User: The target is a bacterial HicB family protein, possibly just one domain of it.

Its sequence: MNNTIMYKGYIGSVEFSEEDCIFFGKVLGIRSLISYEGENAKELLDDFHGAVDDYLDTCKAQGKEPEVAFKGSFNIRLSPELHKKIFVYATSNKISINKYIEETLNNSPAAKISI

The starting nanobody: QVQLVETGGGLVQPGGSLRLSCTASGFSFIAGVMNWVRQAPGKGLEWLSGIDLLFGNTYYADSVKGRFTISRDNAKNTLYLQMNSLQPDDTAVYFCAKARSVPADGTVDVEFMNYWGQGTQVTVSS

Computed backbone of the complex, before any changes:
Amino acid sequence: MNNTIMYKGYIGSVEFSEEDCIFFGKVLGIRSLISYEGENAKELLDDFHGAVDDYLDTCKAQGKEPEVAFKGSFNIRLSPELHKKIFVYATSNKISINKYIEETLNNSPAAKISI
Amino acid sequence: QVQLVETGGGLVQPGGSLRLSCTASGFSFIAGVMNWVRQAPGKGLEWLSGIDLLFGNTYYADSVKGRFTISRDNAKNTLYLQMNSLQPDDTAVYFCAKARSVPADGTVDVEFMNYWGQGTQVTVSS
Repeated sequence: MNNTIMYKGYIGSVEFSEEDCIFFGKVLGIRSLISYEGENAKELLDDFHGAVDDYLDTCKAQGKEPEVAFKGSFNIRLSPELHKKIFVYATSNKISINKYIEETLNNSPAAKISI
Repeated sequence: QVQLVETGGGLVQPGGSLRLSCTASGFSFIAGVMNWVRQAPGKGLEWLSGIDLLFGNTYYADSVKGRFTISRDNAKNTLYLQMNSLQPDDTAVYFCAKARSVPADGTVDVEFMNYWGQGTQVTVSS
């Protein structure tokens, strides 16, 4: 959680480049590239906000809808063993794997994070 | 202060090649998208090519695809444009420019470049 920043509904990463001695990151969960950098926290946040605003302005000028992150669909990789267990459980309970996963995640610590 | 300086322009015969350079200072070559844009005499700005600095993905306008190659050297904070098979209608002032974002289809609107170089003249004539 300390490795992310948020602005106007976009979540961005925060990374440090030891080689360049600079903070940087990109917006997560979209195909468009929104990236930013800064020598300190204030500069990083300012550049992040500017990058998101530039993206939104570009979309508007081009008549394009901005990408929406977190559409509820994504690819995951599980161990074969867990995959089999989830399949067997969902089938036995006559629910989809998607429904099982969503219910399980809703009862987990991650679902309690306030946004 | 951010500065972008283009070099490598000049006079070349049709069918010839040139390599343009753009040296950046005042920011690191880590994030954003670096671009080449040209302006032919009496014409508007035409976006040519871009490279995202984070992942190295490259993008090209159809007008230059196959003839121009964008590249970079992060250690020197330098952007390059290799231009091959030049023709008279490639005559223009060539600019490097930086944008902070690029939509998924790779299109970058020149109005949203936040830093520009001064440009370098390329003239293709017999």

What is the site like?

Advisor: It spans strands, helices and adjoining loops, mixing hydrophobic target residues such as L33, I34 and Y55 with acidic ones such as E37, D47 and D54. Numbering runs sequentially along each chain, without an antibody scheme. Every structure and effect described here comes from a predictive model, not from measurement.

User: Each trial is compared with the parent, the best binder so far. What does S to N at position 28, in CDR1, do?

Advisor: Predicted binding is about the same, so the mutation is dropped. Neither version can be placed reliably on the target, leaving no contacts to compare.

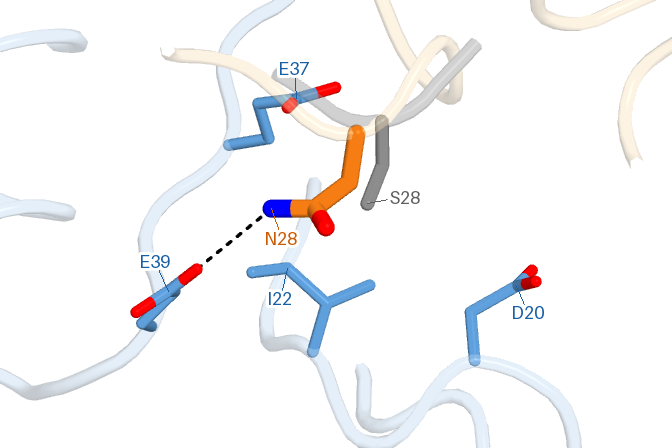
S to N at position 28, with the old side chain gray, the new one orange, and target D20, I22, E37 and E39 blue. Each close-up shows one of several predicted models, with close polar atoms joined by dashes; some don't hold up in repeat predictions, and the text doesn't count them.

User: What about G to S at position 32 in CDR1, with T to E at 107 in CDR3?

Advisor: The pair is expected to hurt, and the parent stays. The binding geometry is uncertain before and after, so contacts cannot explain the decline.

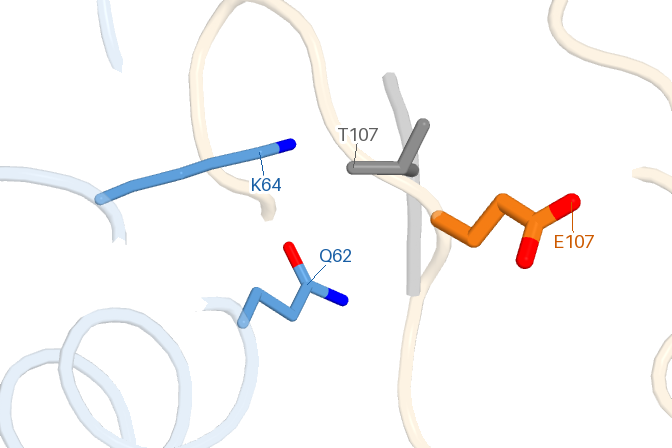
T to E at position 107, with target Q62 and K64.

User: And A to V at position 31, S to M at 101 and P to I at 103?

Advisor: Predicted binding is essentially unchanged. These larger hydrophobic side chains in CDR1 and CDR3 still yield no dependable placement, and none is kept.

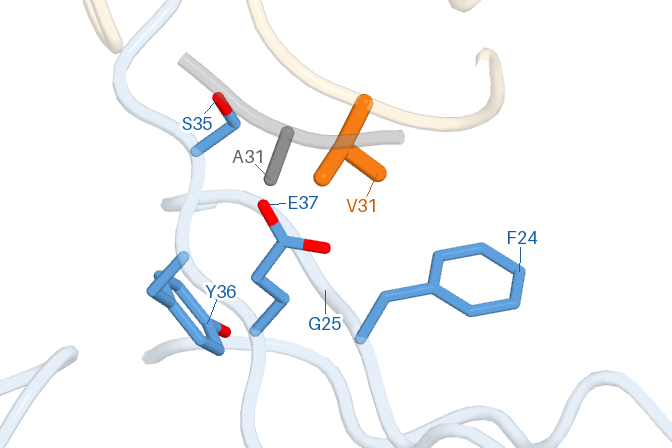
A to V at position 31, with target F24, S35, Y36 and E37.

User: How about F to Y at position 27, S to G at 28 and L to H at 54?

Advisor: The calculation has no real preference, so the parent remains. This variant does have a modelled interface: binder Y27 rests against target I22, E37 and E39, while binder G28 and H54 only graze target E37 and K26, respectively. Those contacts bring no evident advantage.

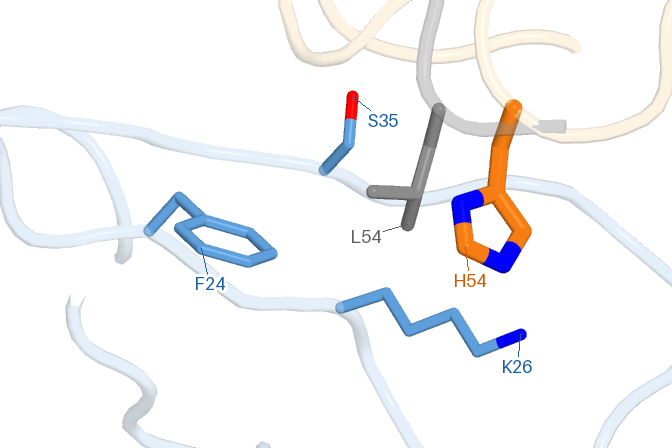
L to H at position 54, with target F24, K26 and S35.

User: What happens with R to S at position 100 and V to Y at 108?

Advisor: By the model, binding is about as likely as before. With or without these CDR3 mutations, the nanobody's position is unresolved, and the starting design is still the parent.

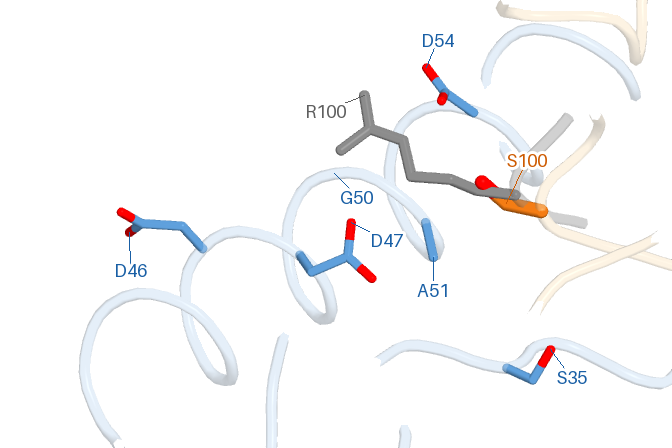
R to S at position 100, with target S35, D47, A51 and D54.

User: And S to F at position 101?

Advisor: Predicted binding is improved, and this becomes the parent. The complex now has a defined arrangement, with binder F101 in CDR3 nestled among target I34, D54, Y55 and T58. Its aromatic ring probably anchors the loop between strand and helix. Methionine here brought no gain, albeit alongside other mutations, so shape may matter as well as hydrophobicity.

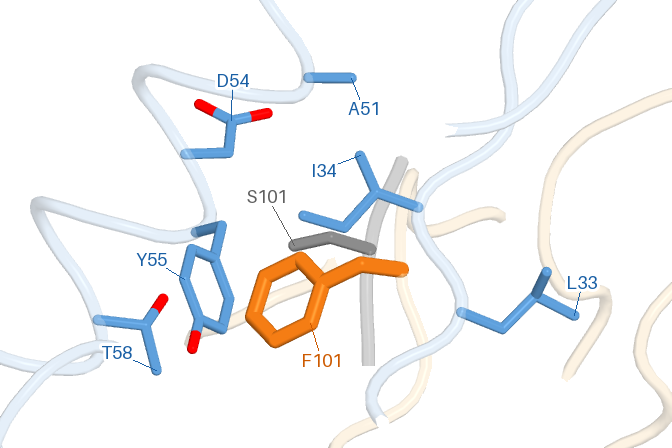
S to F at position 101, with target I34, D54, Y55 and T58.

User: What about D to P at position 109 with F to G at 112?

Advisor: The calculation strongly favors the pair, and both carry forward. Binder D109 only brushes target Q62, whereas P109 lies against target T58 and Q62. That surface is where the parent's F112 sits; G112 makes just faint contact with T58. Binder R100 also gains a hydrogen bond to the backbone of target G50. Proline may stiffen CDR3 while glycine makes room, but their contributions are not separated.

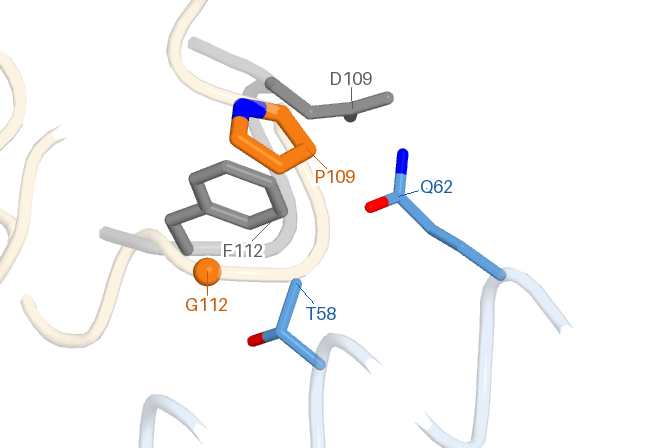
D to P at position 109 and F to G at 112, with target T58 and Q62.

User: How does G to E at position 112 fare?

Advisor: Predicted binding is sharply reduced, so glycine stays. Either residue scarcely reaches target T58, but with glutamate, binder P109 loses its packing against target T58 and Q62. The harm therefore looks indirect: a larger, charged residue may disturb the loop shape that seats the proline.

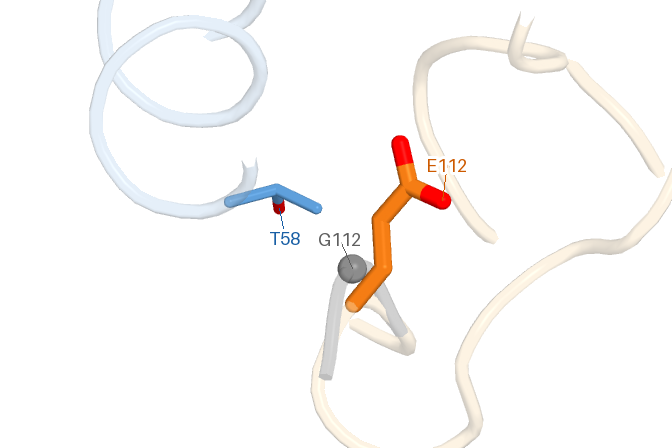
G to E at position 112, with target T58.

User: And V to D at position 102?

Advisor: It is expected to hurt and is not kept. The main-chain hydrogen bond to target L33 survives. Binder A104 gains packing against target S32, and binder D105 a salt bridge with target K64, but binder R100 loses its bond to target G50. A carboxylate beside the target's leucine may cost more in lost hydration than the new contacts repay.

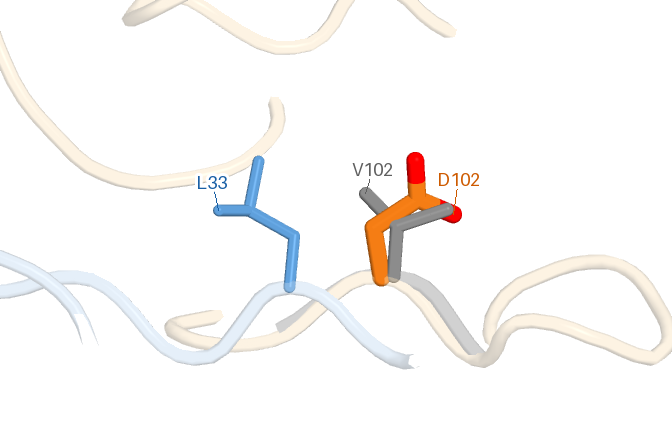
V to D at position 102, with target L33.

User: What about F to S at position 101 with V to L at 102?

Advisor: This variant is far less likely to bind, by the model, and the parent stands. Serine keeps contact with target I34 but gives up D54, Y55 and T58, while leucine preserves the backbone bond to target L33. Binder A104 loses its bond to target S32, although binder E111 now meets target A61. Given the earlier single mutation at 101, losing the ring is the likelier cause.

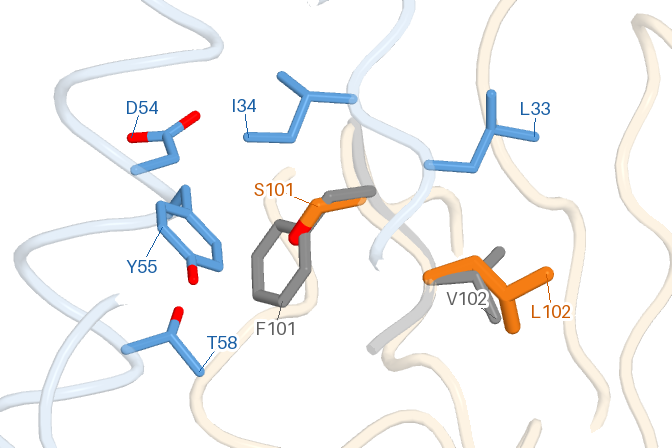
F to S at position 101 and V to L at 102, with target L33, I34, D54, Y55 and T58.

User: And F to E at position 55, in CDR2, with A to P at 104?

Advisor: Predicted binding is about level, and neither is adopted. Binder E55 trades packing against target K26 for a salt bridge with it, still touching target L33. Binder P104 stays against target R31, but packing replaces the hydrogen bond to target S32, and binder V102 gains packing against target L33. These exchanges may roughly cancel.

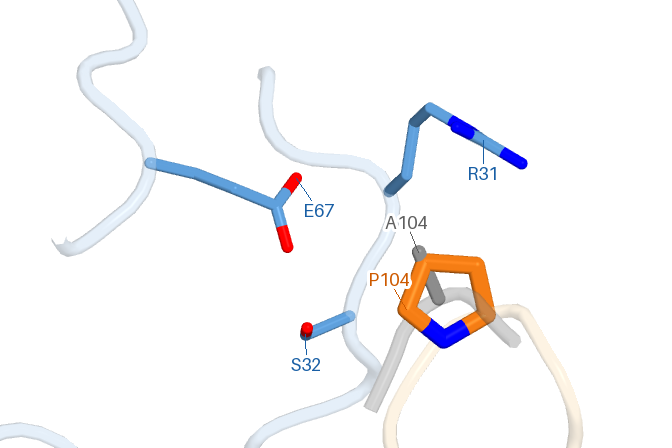
A to P at position 104, with target R31, S32 and E67.

User: What does F to Y at position 27 do alone?

Advisor: It is expected to make little difference, so phenylalanine stays. Both rings lie against target E37. Tyrosine also reaches target E39, and binder L54 picks up target S35, but extra contact need not mean extra stability.

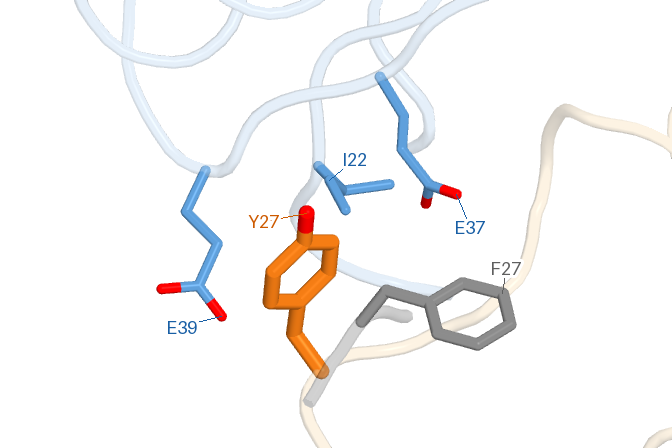
F to Y at position 27, with target I22, E37 and E39.

User: How about A to S at position 99, R to H at 100 and P to F at 103?

Advisor: Together they are expected to help, and they form the new parent. Binder P103 only skims target S32, whereas F103 settles against target Y55, T58, C59 and K64. Binder H100 replaces arginine's salt bridges to target D47 and D54 with hydrogen bonds, keeping the backbone bond to target S35 and contact with A51, but not G50. Binder E111 gains a hydrogen bond to target Q62, and position 99 has no consistent contact either way. Burying a second ring is a plausible reason, though no mutation is isolated.

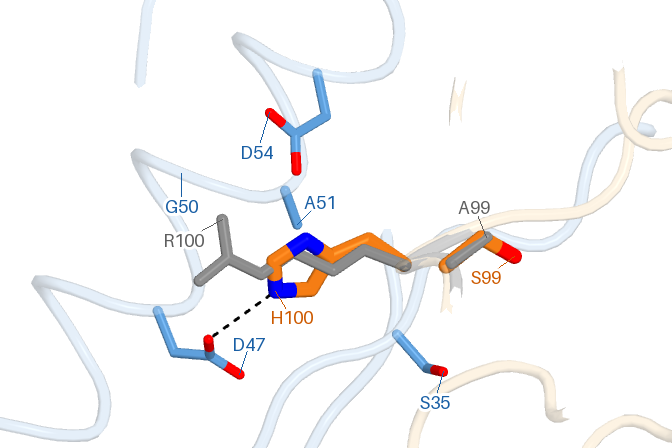
R to H at position 100 and A to S at 99, with target S35, D47, A51 and D54.

User: And F to N at position 29?

Advisor: Predicted binding is effectively unchanged, and the parent is retained. Phenylalanine hardly meets target E37, while asparagine makes a backbone hydrogen bond to it. Binder I30 gains packing there too, but binder F27 and A31 lose theirs and S28 loses its bond. CDR1 seems merely to redistribute its contacts.

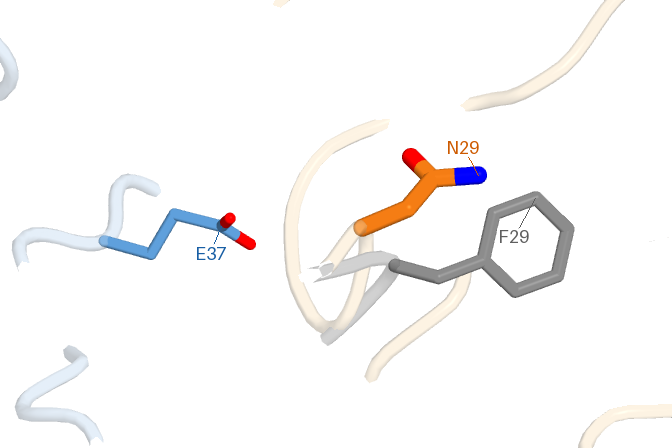
F to N at position 29, with target E37.

User: What about F to H at position 29, D to E at 52 and F to N at 101?

Advisor: The calculation disfavors the set, so it is dropped. Binder N101 keeps target I34 and Y55 but loses D54 and T58, while binder E52 touches target L33 as aspartate does. Target E37 gains a hydrogen bond from binder H29 and a salt bridge from binder K98, yet loses binder F27 and S28. Other contacts shift too, so the missing ring at 101 is only a probable explanation.

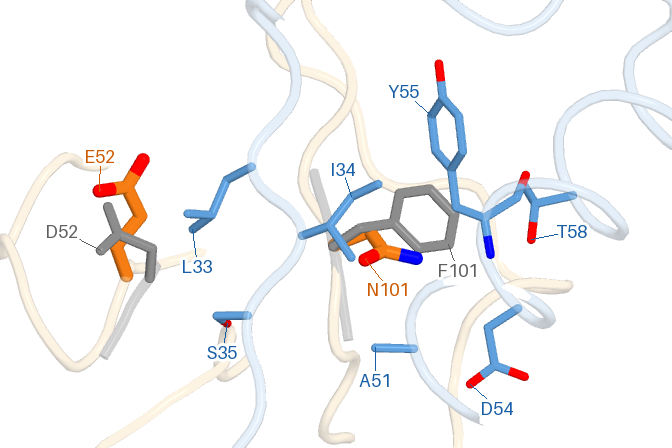
F to N at position 101 and D to E at 52, with target L33, I34, D54, Y55 and T58.

User: And L to Y at position 54 with G to Y at 112?

Advisor: Predicted binding is reduced, and the parent stays. Binder Y54 keeps leucine's contacts with target F24, K26 and S35, adding G25 and a hydrogen bond to E15. Binder Y112 covers target D57, T58 and A61, much more than glycine does. However, amid other rearrangements, binder I30 loses target D20 and its bond to target E37. The added bulk may displace the loops, and either tyrosine could be responsible.

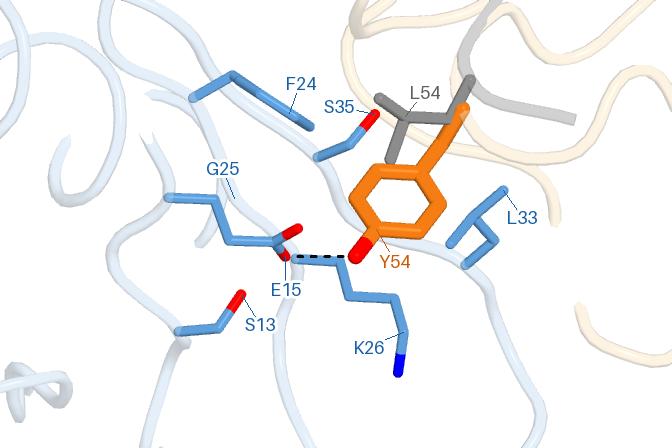
L to Y at position 54, with target E15, F24, K26 and S35.

User: How about G to L at position 32 with V to K at 102?

Advisor: Binding is less likely, by the model, and neither is kept. Binder L32 leans on target E37 in place of glycine's backbone bond to target S35. Binder A31 takes over that bond, but binder F27 and I30 lose contacts with target E37. Binder K102 keeps the backbone bond to target L33 and adds packing. Crowding in CDR1 or charge beside the target's leucine could explain the result.

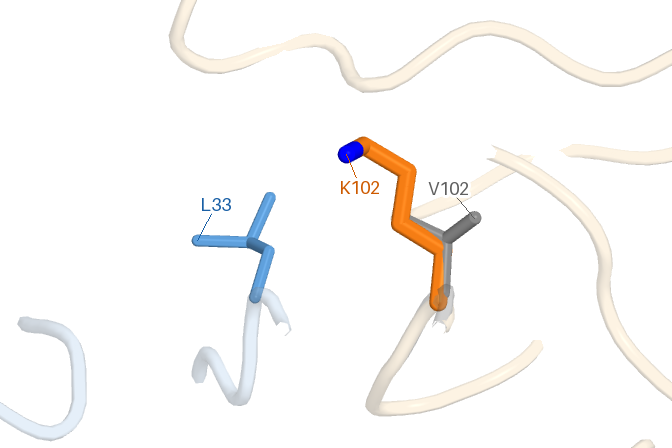
V to K at position 102, with target L33.

User: Which design comes out best overall?

Advisor: The one carrying S99, H100, F101, F103, P109 and G112. Its predicted binding is greatly improved over the start, and its interface is modelled with confidence.

Its sequence: QVQLVETGGGLVQPGGSLRLSCTASGFSFIAGVMNWVRQAPGKGLEWLSGIDLLFGNTYYADSVKGRFTISRDNAKNTLYLQMNSLQPDDTAVYFCAKSHFVFADGTVPVEGMNYWGQGTQVTVSS

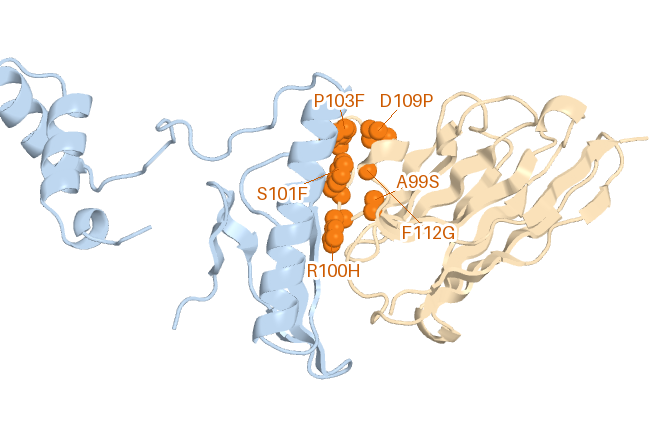
The final complex, with the target pale blue, the binder pale orange and side chains that differ from the start as orange spheres.

User: What does this target want from a binder?

Advisor: The predictions favor a CDR3 that pairs its backbone with target L33 and S35 and sets aromatic rings against target Y55 and T58. Binder F101 has the clearest support. Binder F103 and H100, a hydrogen-bonding partner for target D47 and D54, are favored as part of a group, as is P109 against target T58 and Q62 with glycine at 112. Around this core, CDR1 holds target S35 and E37, while binder L54 and F55 cover the area around target K26.

The predictions argue against small polar residues at binder position 101, charge at 102, large side chains at 112 and possibly bulk at 32. They give no reward for an extra contact or salt bridge in itself, especially when existing contacts are lost.